# Designing a minibinder against a flavin-nucleotide-binding protein

The target is a flavin-nucleotide-binding protein from the Bacteroidota/Chlorobiota group.

Target sequence: MLNEEVKKYIHKSVLCWLATTDTDNFPNVSPKEVFTYSEHNTLLIAHIASPQSIKNIKQNNKVCVSFVDVLVQKGYKLKGLAQVYEKTHSLFLEKAKPLLEIATERFPVLAVIEIDILKVEKIIAPSYWLYPETTTEIGQIESAKKSYRID

Starting binder sequence: SPFFFPFVSDEDLDEMGKSKKGQAELVNLMLAAYRQGWVVPDANGNPLTEDEIAALTDVDDIKSSFRNIRRR

Backbone model:
Amino acid sequence: MLNEEVKKYIHKSVLCWLATTDTDNFPNVSPKEVFTYSEHNTLLIAHIASPQSIKNIKQNNKVCVSFVDVLVQKGYKLKGLAQVYEKTHSLFLEKAKPLLEIATERFPVLAVIEIDILKVEKIIAPSYWLYPETTTEIGQIESAKKSYRID
Amino acid sequence: SPFFFPFVSDEDLDEMGKSKKGQAELVNLMLAAYRQGWVVPDANGNPLTEDEIAALTDVDDIKSSFRNIRRR
């Protein structure tokens, strides 16, 4: 399910947003700074400080993850089944290795959230499909820079 | 990005504050932020040293200092 374009936007996105549900069916949405994909095309997210996400996954493993390159204004929404590998799990180091290469030693990784992806949907700014002949990625980047007040 | 700091919601901060394990995890995150050049303040906004951060034991002080981590 993770094709090369999805993988491209995993790397282009600063954050992903992990949606989980509690026992009362209320959603929780938590930003995650350290995420990548495995050689088996699963999504990997580092658990650094989000106990509500972990608690929710342990009782309902159905999750949604979104990520967007906010300058290009494209990204993906992924639905799947999550599993948690705490530091004491025999597979923790194996699952954490790609994440530790990104995070290095900057932040302690307490667990790995691995997601088997079942559904992939594009997230794309409307201009790309409303005005396809005039909308460019360069133009969208410049517009986003103005909105975020960055050079 | 080498200069971002992990987002922690008030709900997650409160949950981590309920146990000694969670409190130690918060102190370790503050130490990681400090070592990357972030300022970890006390209740009066004054920068704490690394040793002072490591010595935090009061849960209200831990949560206050964590909430107020800032860039130099």

All structures here are predictions, and every change in binding is computed from them rather than measured.

## The binder's helices and N-terminal loop

The first mutant combines E11L and D12E in helix 1, and predicted affinity decreases sharply. In the parent sequence, Glu11 only grazes target Gln52, but Asp12 rests against target Ser50 and Pro51 and hydrogen-bonds to the Gln52 backbone. The mutant cannot be placed reliably. Glutamate keeps the charge, so its extra length may spoil that bond, though Leu11 could also be responsible.

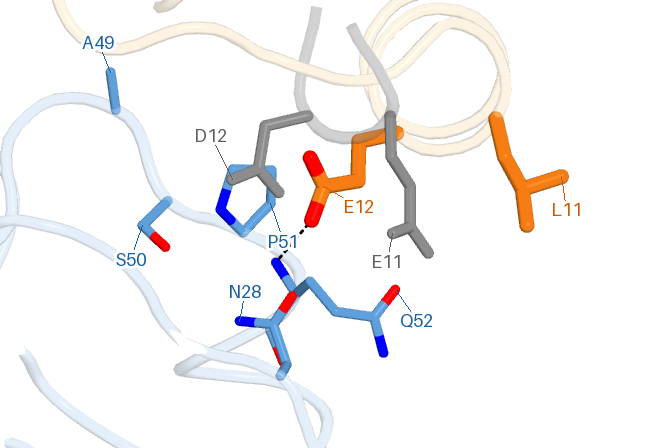
D12E and E11L near target Ser50, Pro51 and Gln52, with old side chains gray, new ones orange and target residues blue. Only one of the repeated predictions is pictured each time, with dashes for its possible hydrogen bonds; the description keeps to bonds found in a majority of the models.

With F5Y in the N-terminal loop and A32K in helix 2, computed binding goes down. Binder Phe5 lies against target Phe107, and Ala32 sits at the edge of target Arg106, Phe107 and Pro108. No dependable complex emerges, perhaps because a hydroxyl or a long, charged side chain suits this largely nonpolar patch poorly.

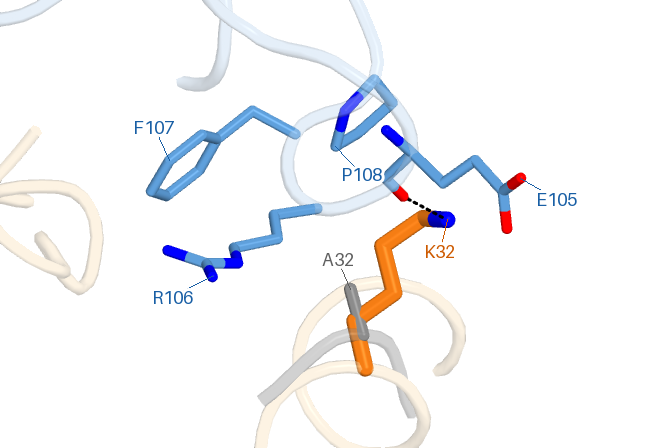
A32K beside target Arg106, Phe107 and Pro108.

Pairing P6L with D12V is predicted to be very damaging. Binder Pro6 ordinarily meets target Ile48 and Phe107, while its ring restrains the loop. Leucine gives up that restraint, and valine cannot reproduce the side-chain hydrogen bonding of Asp12. Either loss could explain why the mutant's position is uncertain.

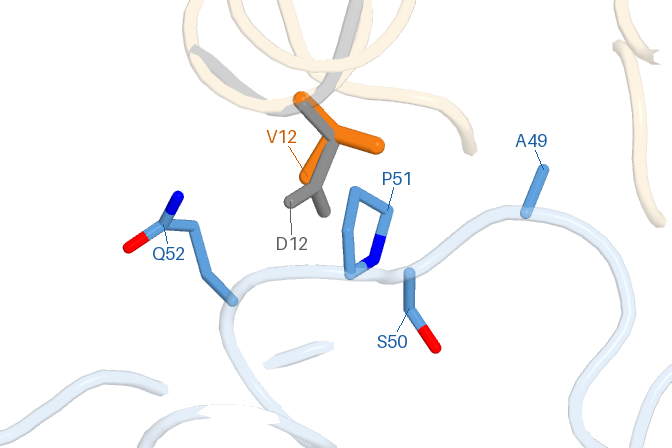
D12V near target Ser50, Pro51 and Gln52, with the mutant laid onto the parent's pose.

E25K and L29F, both in helix 2, together bring a large decrease in predicted affinity. In the parent sequence, Glu25 leans on target Leu110, and Leu29 on target Ile48 and Pro108. The mutant has no trustworthy placement, so the charge reversal cannot be separated from the added bulk.

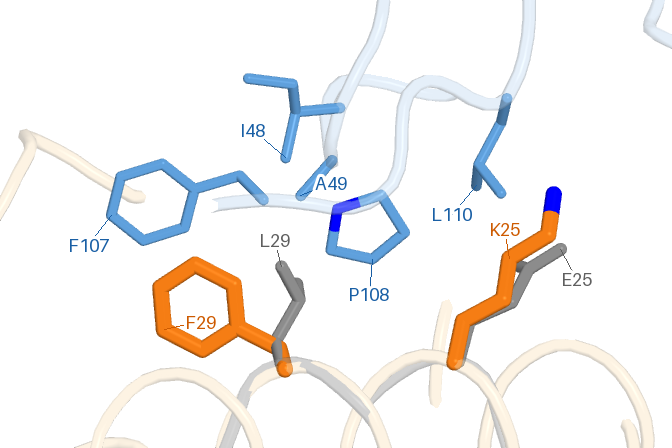
L29F and E25K near target Ile48, Phe107 and Leu110, with the mutant laid onto the parent's pose.

Computed binding falls when P2A and F7N are introduced into the loop. Binder Pro2 only brushes target Arg106, whereas Phe7 covers target Leu15, Pro31 and Glu33 and makes a backbone hydrogen bond to Glu33. The mutant's binding mode is unresolved. Exchanging that broad ring for a small polar amide seems the likelier cause.

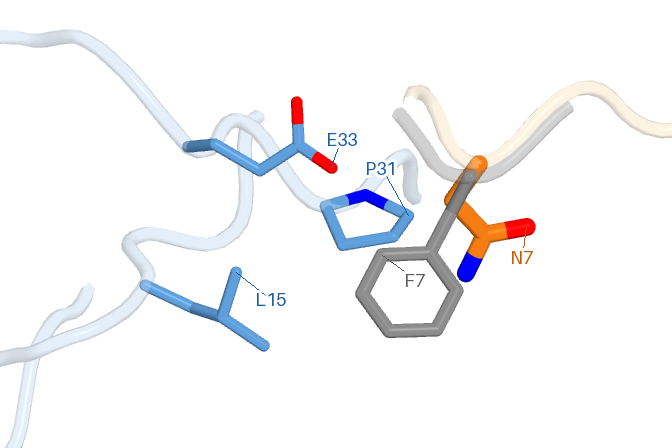
F7N beside target Leu15, Pro31 and Glu33.

The loop mutations S1G and F4N are predicted to be advantageous. Neither serine nor glycine at position 1 holds a steady contact, and Asn4, like Phe4, only skims target Glu33 and Phe107. Binder Leu29 even loses target Ile48, and Gln36 loses Phe107, so the contacts do not explain the gain. This mutant becomes the parent sequence.

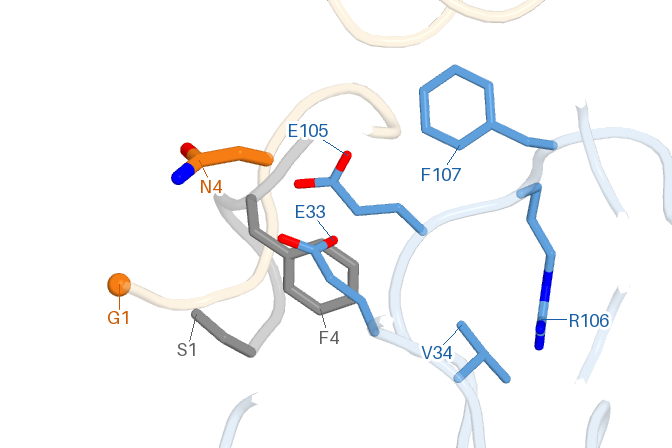
F4N and S1G with target Glu33, Glu105, Arg106 and Phe107.

Changing neighboring loop residues with P6V and F7M lowers predicted affinity greatly. Binder Pro6 had been seated on target Ile48 and Phe107, and Phe7 on target Leu15 and Pro31; the mutant finds no convincing fit. Both replacements are hydrophobic, which suggests that this stretch needs shape or rigidity as well as nonpolar character.

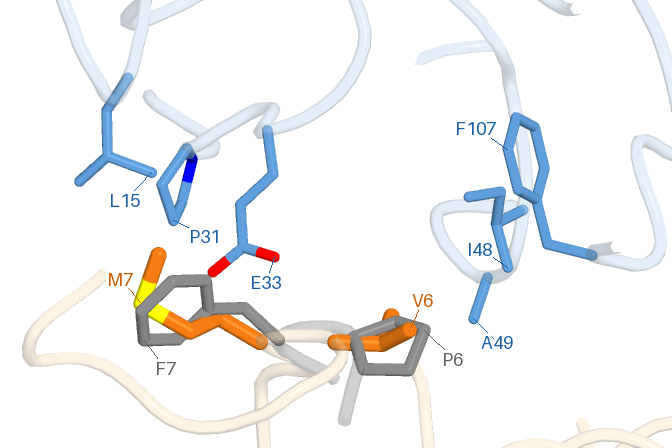
F7M and P6V near target Leu15, Pro31, Ile48 and Phe107.

## The surface around target Phe107 and the adjoining loop contacts

When D10E accompanies L29F, predicted affinity increases. Binder position 10, in helix 1, makes no lasting contact in either form. Leu29 touches target Phe107 and Pro108, whereas Phe29 spans Ile48 and Phe107, plausibly filling the nonpolar space between them better. Binder Ala33 and Trp38 also reach Phe107, and the Gly1 backbone hydrogen-bonds to target Glu105, while Phe5 and Pro6 lose their contacts. Both mutations are carried forward. The result casts suspicion on E25K in the earlier Phe29 mutant, although the parent differed.

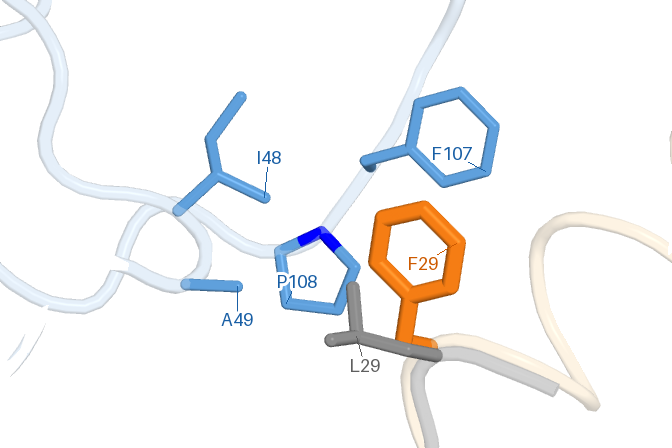
L29F among target Ile48, Ala49, Phe107 and Pro108.

A mutant carrying E25F and F29G shows a steep drop in computed binding and has no reliable docking position. Glycine removes the binder ring that bridges target Ile48 and Phe107, and it tends to destabilize helices. Phenylalanine at position 25 might seem a natural partner for target Leu110, but any benefit it offers does not compensate.

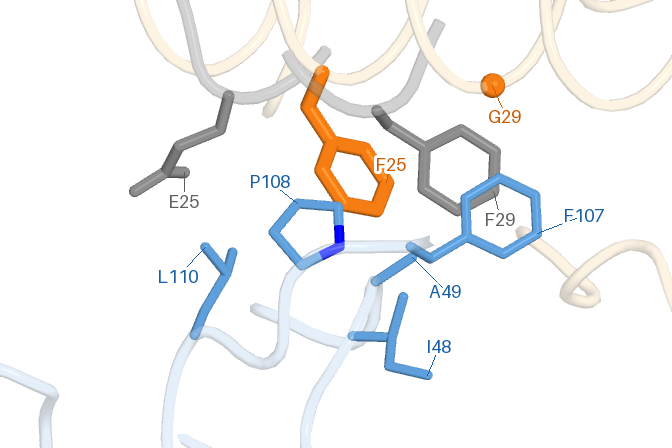
E25F and F29G near target Ile48, Phe107 and Leu110.

F7W together with A33V is predicted to be highly damaging. Binder Trp7 still meets target Leu15 and Pro31, and Val33, like alanine, meets target Phe107. Elsewhere, binder Phe29 and Ala32 gain target Pro108, Ala32 leaves Phe107, and Gly1 and Gln36 lose contacts with target Glu105. The larger side chains may nudge the binder out of register, but these contacts hardly account for so large a loss.

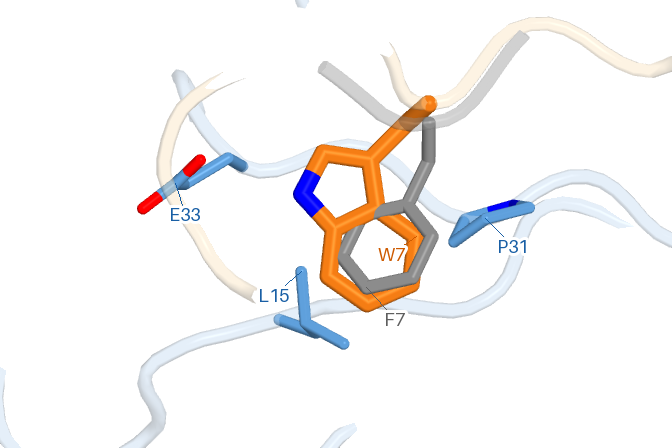
F7W against target Leu15, Pro31 and Glu33.

Predicted affinity also decreases greatly with N28I and A33F in helix 2, and the complex is no longer well defined. In the parent sequence, Asn28 is at the fringe of target Pro108, while Ala33 directly faces target Phe107. As both valine and phenylalanine at position 33 appear in much poorer mutants, there may be room for little more than a methyl group.

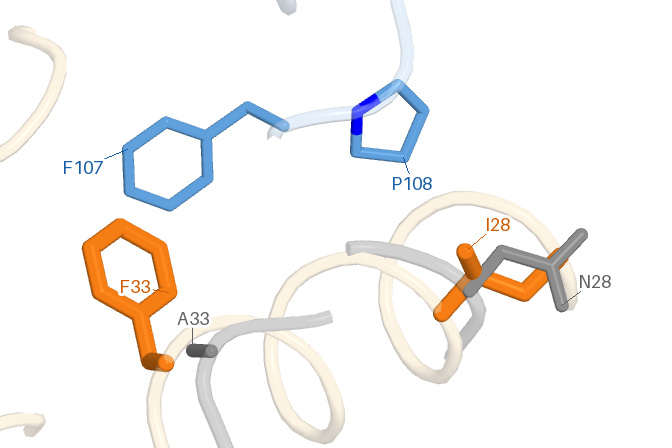
A33F and N28I beside target Phe107 and Pro108.

For F7T with R71T, computed binding goes far down. Binder Thr7 keeps target Pro31 but no longer reaches Leu15. Near the binder's C terminus, Thr71 cannot form the salt bridge that Arg71 makes with target Glu105. Binder Pro2 and Phe3 also leave target Val14, and Gly1 loses its hydrogen bond, suggesting that the loop is less well anchored.

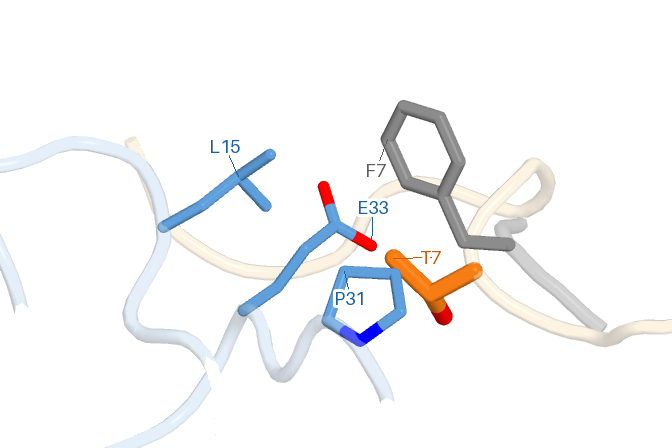
F7T near target Leu15, Pro31 and Glu33.

At the binder's N terminus, G1R and P2L decrease predicted affinity. Arg1 forms salt bridges with target Glu33 and Glu105 in place of glycine's backbone hydrogen bond, while Leu2 loses proline's contact with target Val14. Salt bridges at a flexible chain end must compete with water, and here they may be worth less than what is given up.

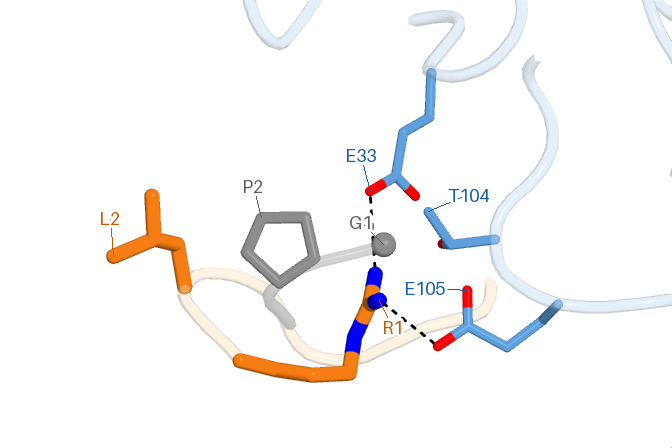
G1R and P2L near target Glu33 and Glu105, with the parent laid onto the mutant's pose.

The combination of Q36L and R71H is predicted to do severe damage. Gln36, in helix 2, lies along target Glu105 and Arg106 and hydrogen-bonds to the Arg106 backbone. Leucine has no amide for this and contacts target Phe107 instead. His71 drops the Glu105 salt bridge, Gly1 loses its hydrogen bond, and binder Trp38 leaves Phe107. Binder Phe5 and Pro6 return to Phe107, but apparently cannot offset these losses.

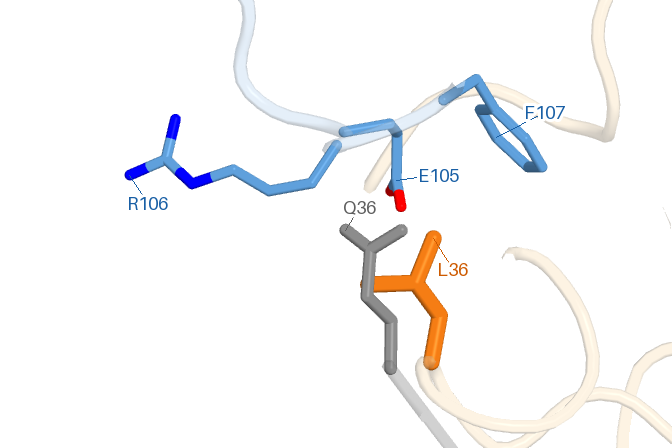
Q36L beside target Glu105, Arg106 and Phe107.

With F5M and N28D, computed binding goes up. Binder Phe5 has no steady partner in the parent sequence, whereas flexible Met5 settles against target Phe107. Asp28, like asparagine, stays marginal to target Pro108. Binder Pro6 regains target Ile48 and Phe107, and the Phe7 backbone again bonds to target Glu33, so a better-seated loop may explain the gain. Binder Pro2 leaves target Val14, and the Gly1 and Arg71 links to Glu105 disappear, making these contacts look dispensable. This mutant is the new parent sequence.

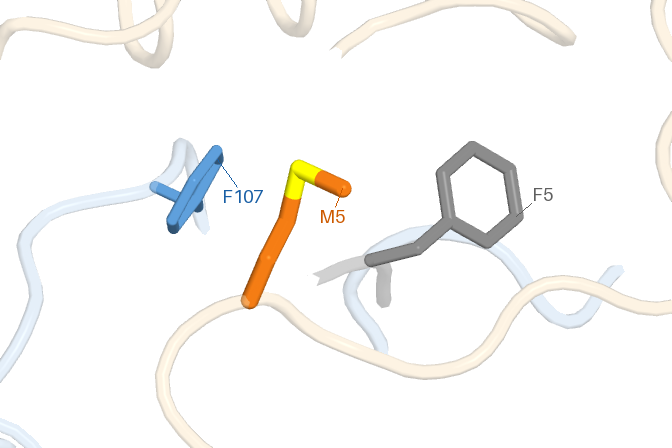
F5M next to target Phe107, with the parent laid onto the mutant's pose.

## The target segment from Ile48 to Gln52

Introducing E11D and F29L reduces predicted affinity. The shorter binder Asp11 scarcely reaches target Gln52, and Leu29 retains only Phe107, where Phe29 also covers Ile48 and Ala49. Binder Phe3 gains target Glu33, but Phe7 loses its backbone hydrogen bond there. Both replacements seem too small to maintain the parent's fit.

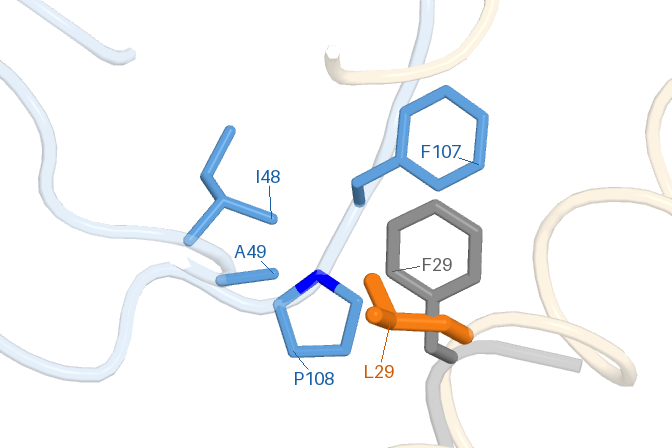
F29L near target Ile48, Ala49 and Phe107.

When F29L is paired with P6A instead, the decrease in predicted affinity is large. Binder Ala6 keeps target Ile48 but loses Phe107, and Leu29 touches only Pro108. Binder Phe3 moves from target Val14 and Leu15 to Phe107, Phe7 loses its hydrogen bond, and binder Lys21 gains a salt bridge with target Glu86. Since this mutant and the previous one share F29L and a parent, P6A appears costlier than E11D, perhaps because proline holds the loop in shape.

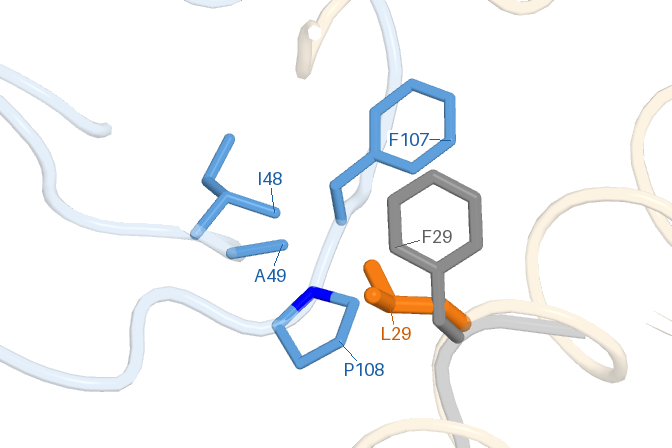
F29L with target Ile48, Phe107 and Pro108.

D12K combined with E25G sends computed binding steeply down, leaving no credible arrangement of the two chains. Lysine reverses the charge of binder Asp12 and cannot accept a hydrogen bond from the target Gln52 backbone. Glycine removes the side chain that rests on target Leu110 and may loosen helix 2. Either change could be responsible.

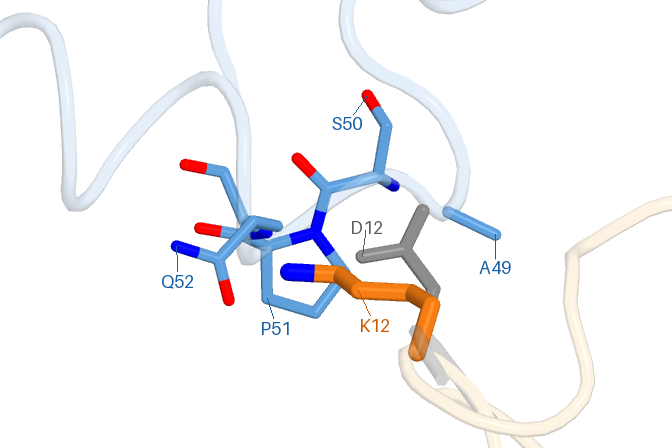
D12K near target Ser50, Pro51 and Gln52, with the mutant laid onto the parent's pose.

## What the target asks of a binder

The best design carries S1G, F4N, F5M, D10E, N28D and L29F. Its predicted affinity is far higher than that of the starting binder, and its interface is modelled with confidence.

Final binder sequence: GPFNMPFVSEEDLDEMGKSKKGQAELVDFMLAAYRQGWVVPDANGNPLTEDEIAALTDVDDIKSSFRNIRRR

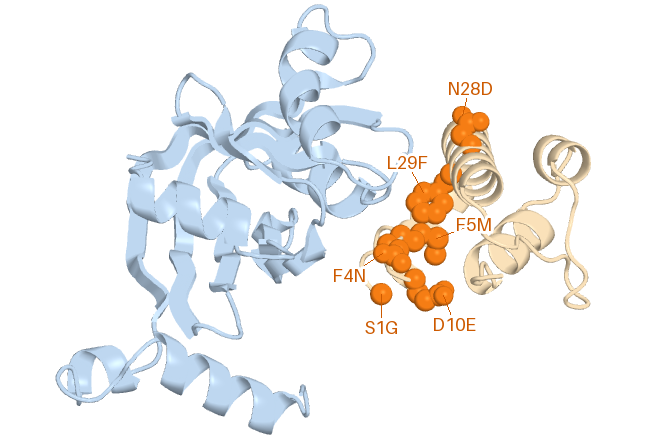
The whole final complex, with the target pale blue, the binder pale orange and side chains that differ from the start as orange spheres.

Because mutations were made in pairs, preferences at single positions remain inferences. The predictions favor a close nonpolar fit around target Ile48 and Phe107, supplied by an aromatic binder Phe29, a rigid Pro6, a pliable Met5, and small alanines at positions 32 and 33. They also favor binder Phe7 over target Leu15 and Pro31, with its backbone bonded to Glu33; mutants with asparagine, methionine, tryptophan or threonine there all have lower computed binding. Binder Phe3 extends this surface to target Val14, while Val8, Glu15 and Met16, none of them varied, cover target Ala49 and Pro51.

Among polar residues, the predictions favor a short Asp12 and an amide-bearing Gln36 on the binder, which hydrogen-bond to the backbones of target Gln52 and Arg106, along with Glu25 beside target Leu110. They argue against replacing Pro6, Phe7, Asp12 or Glu25, shrinking Phe29, enlarging the alanines facing Phe107, or trading well-seated contacts for salt bridges at the chain ends.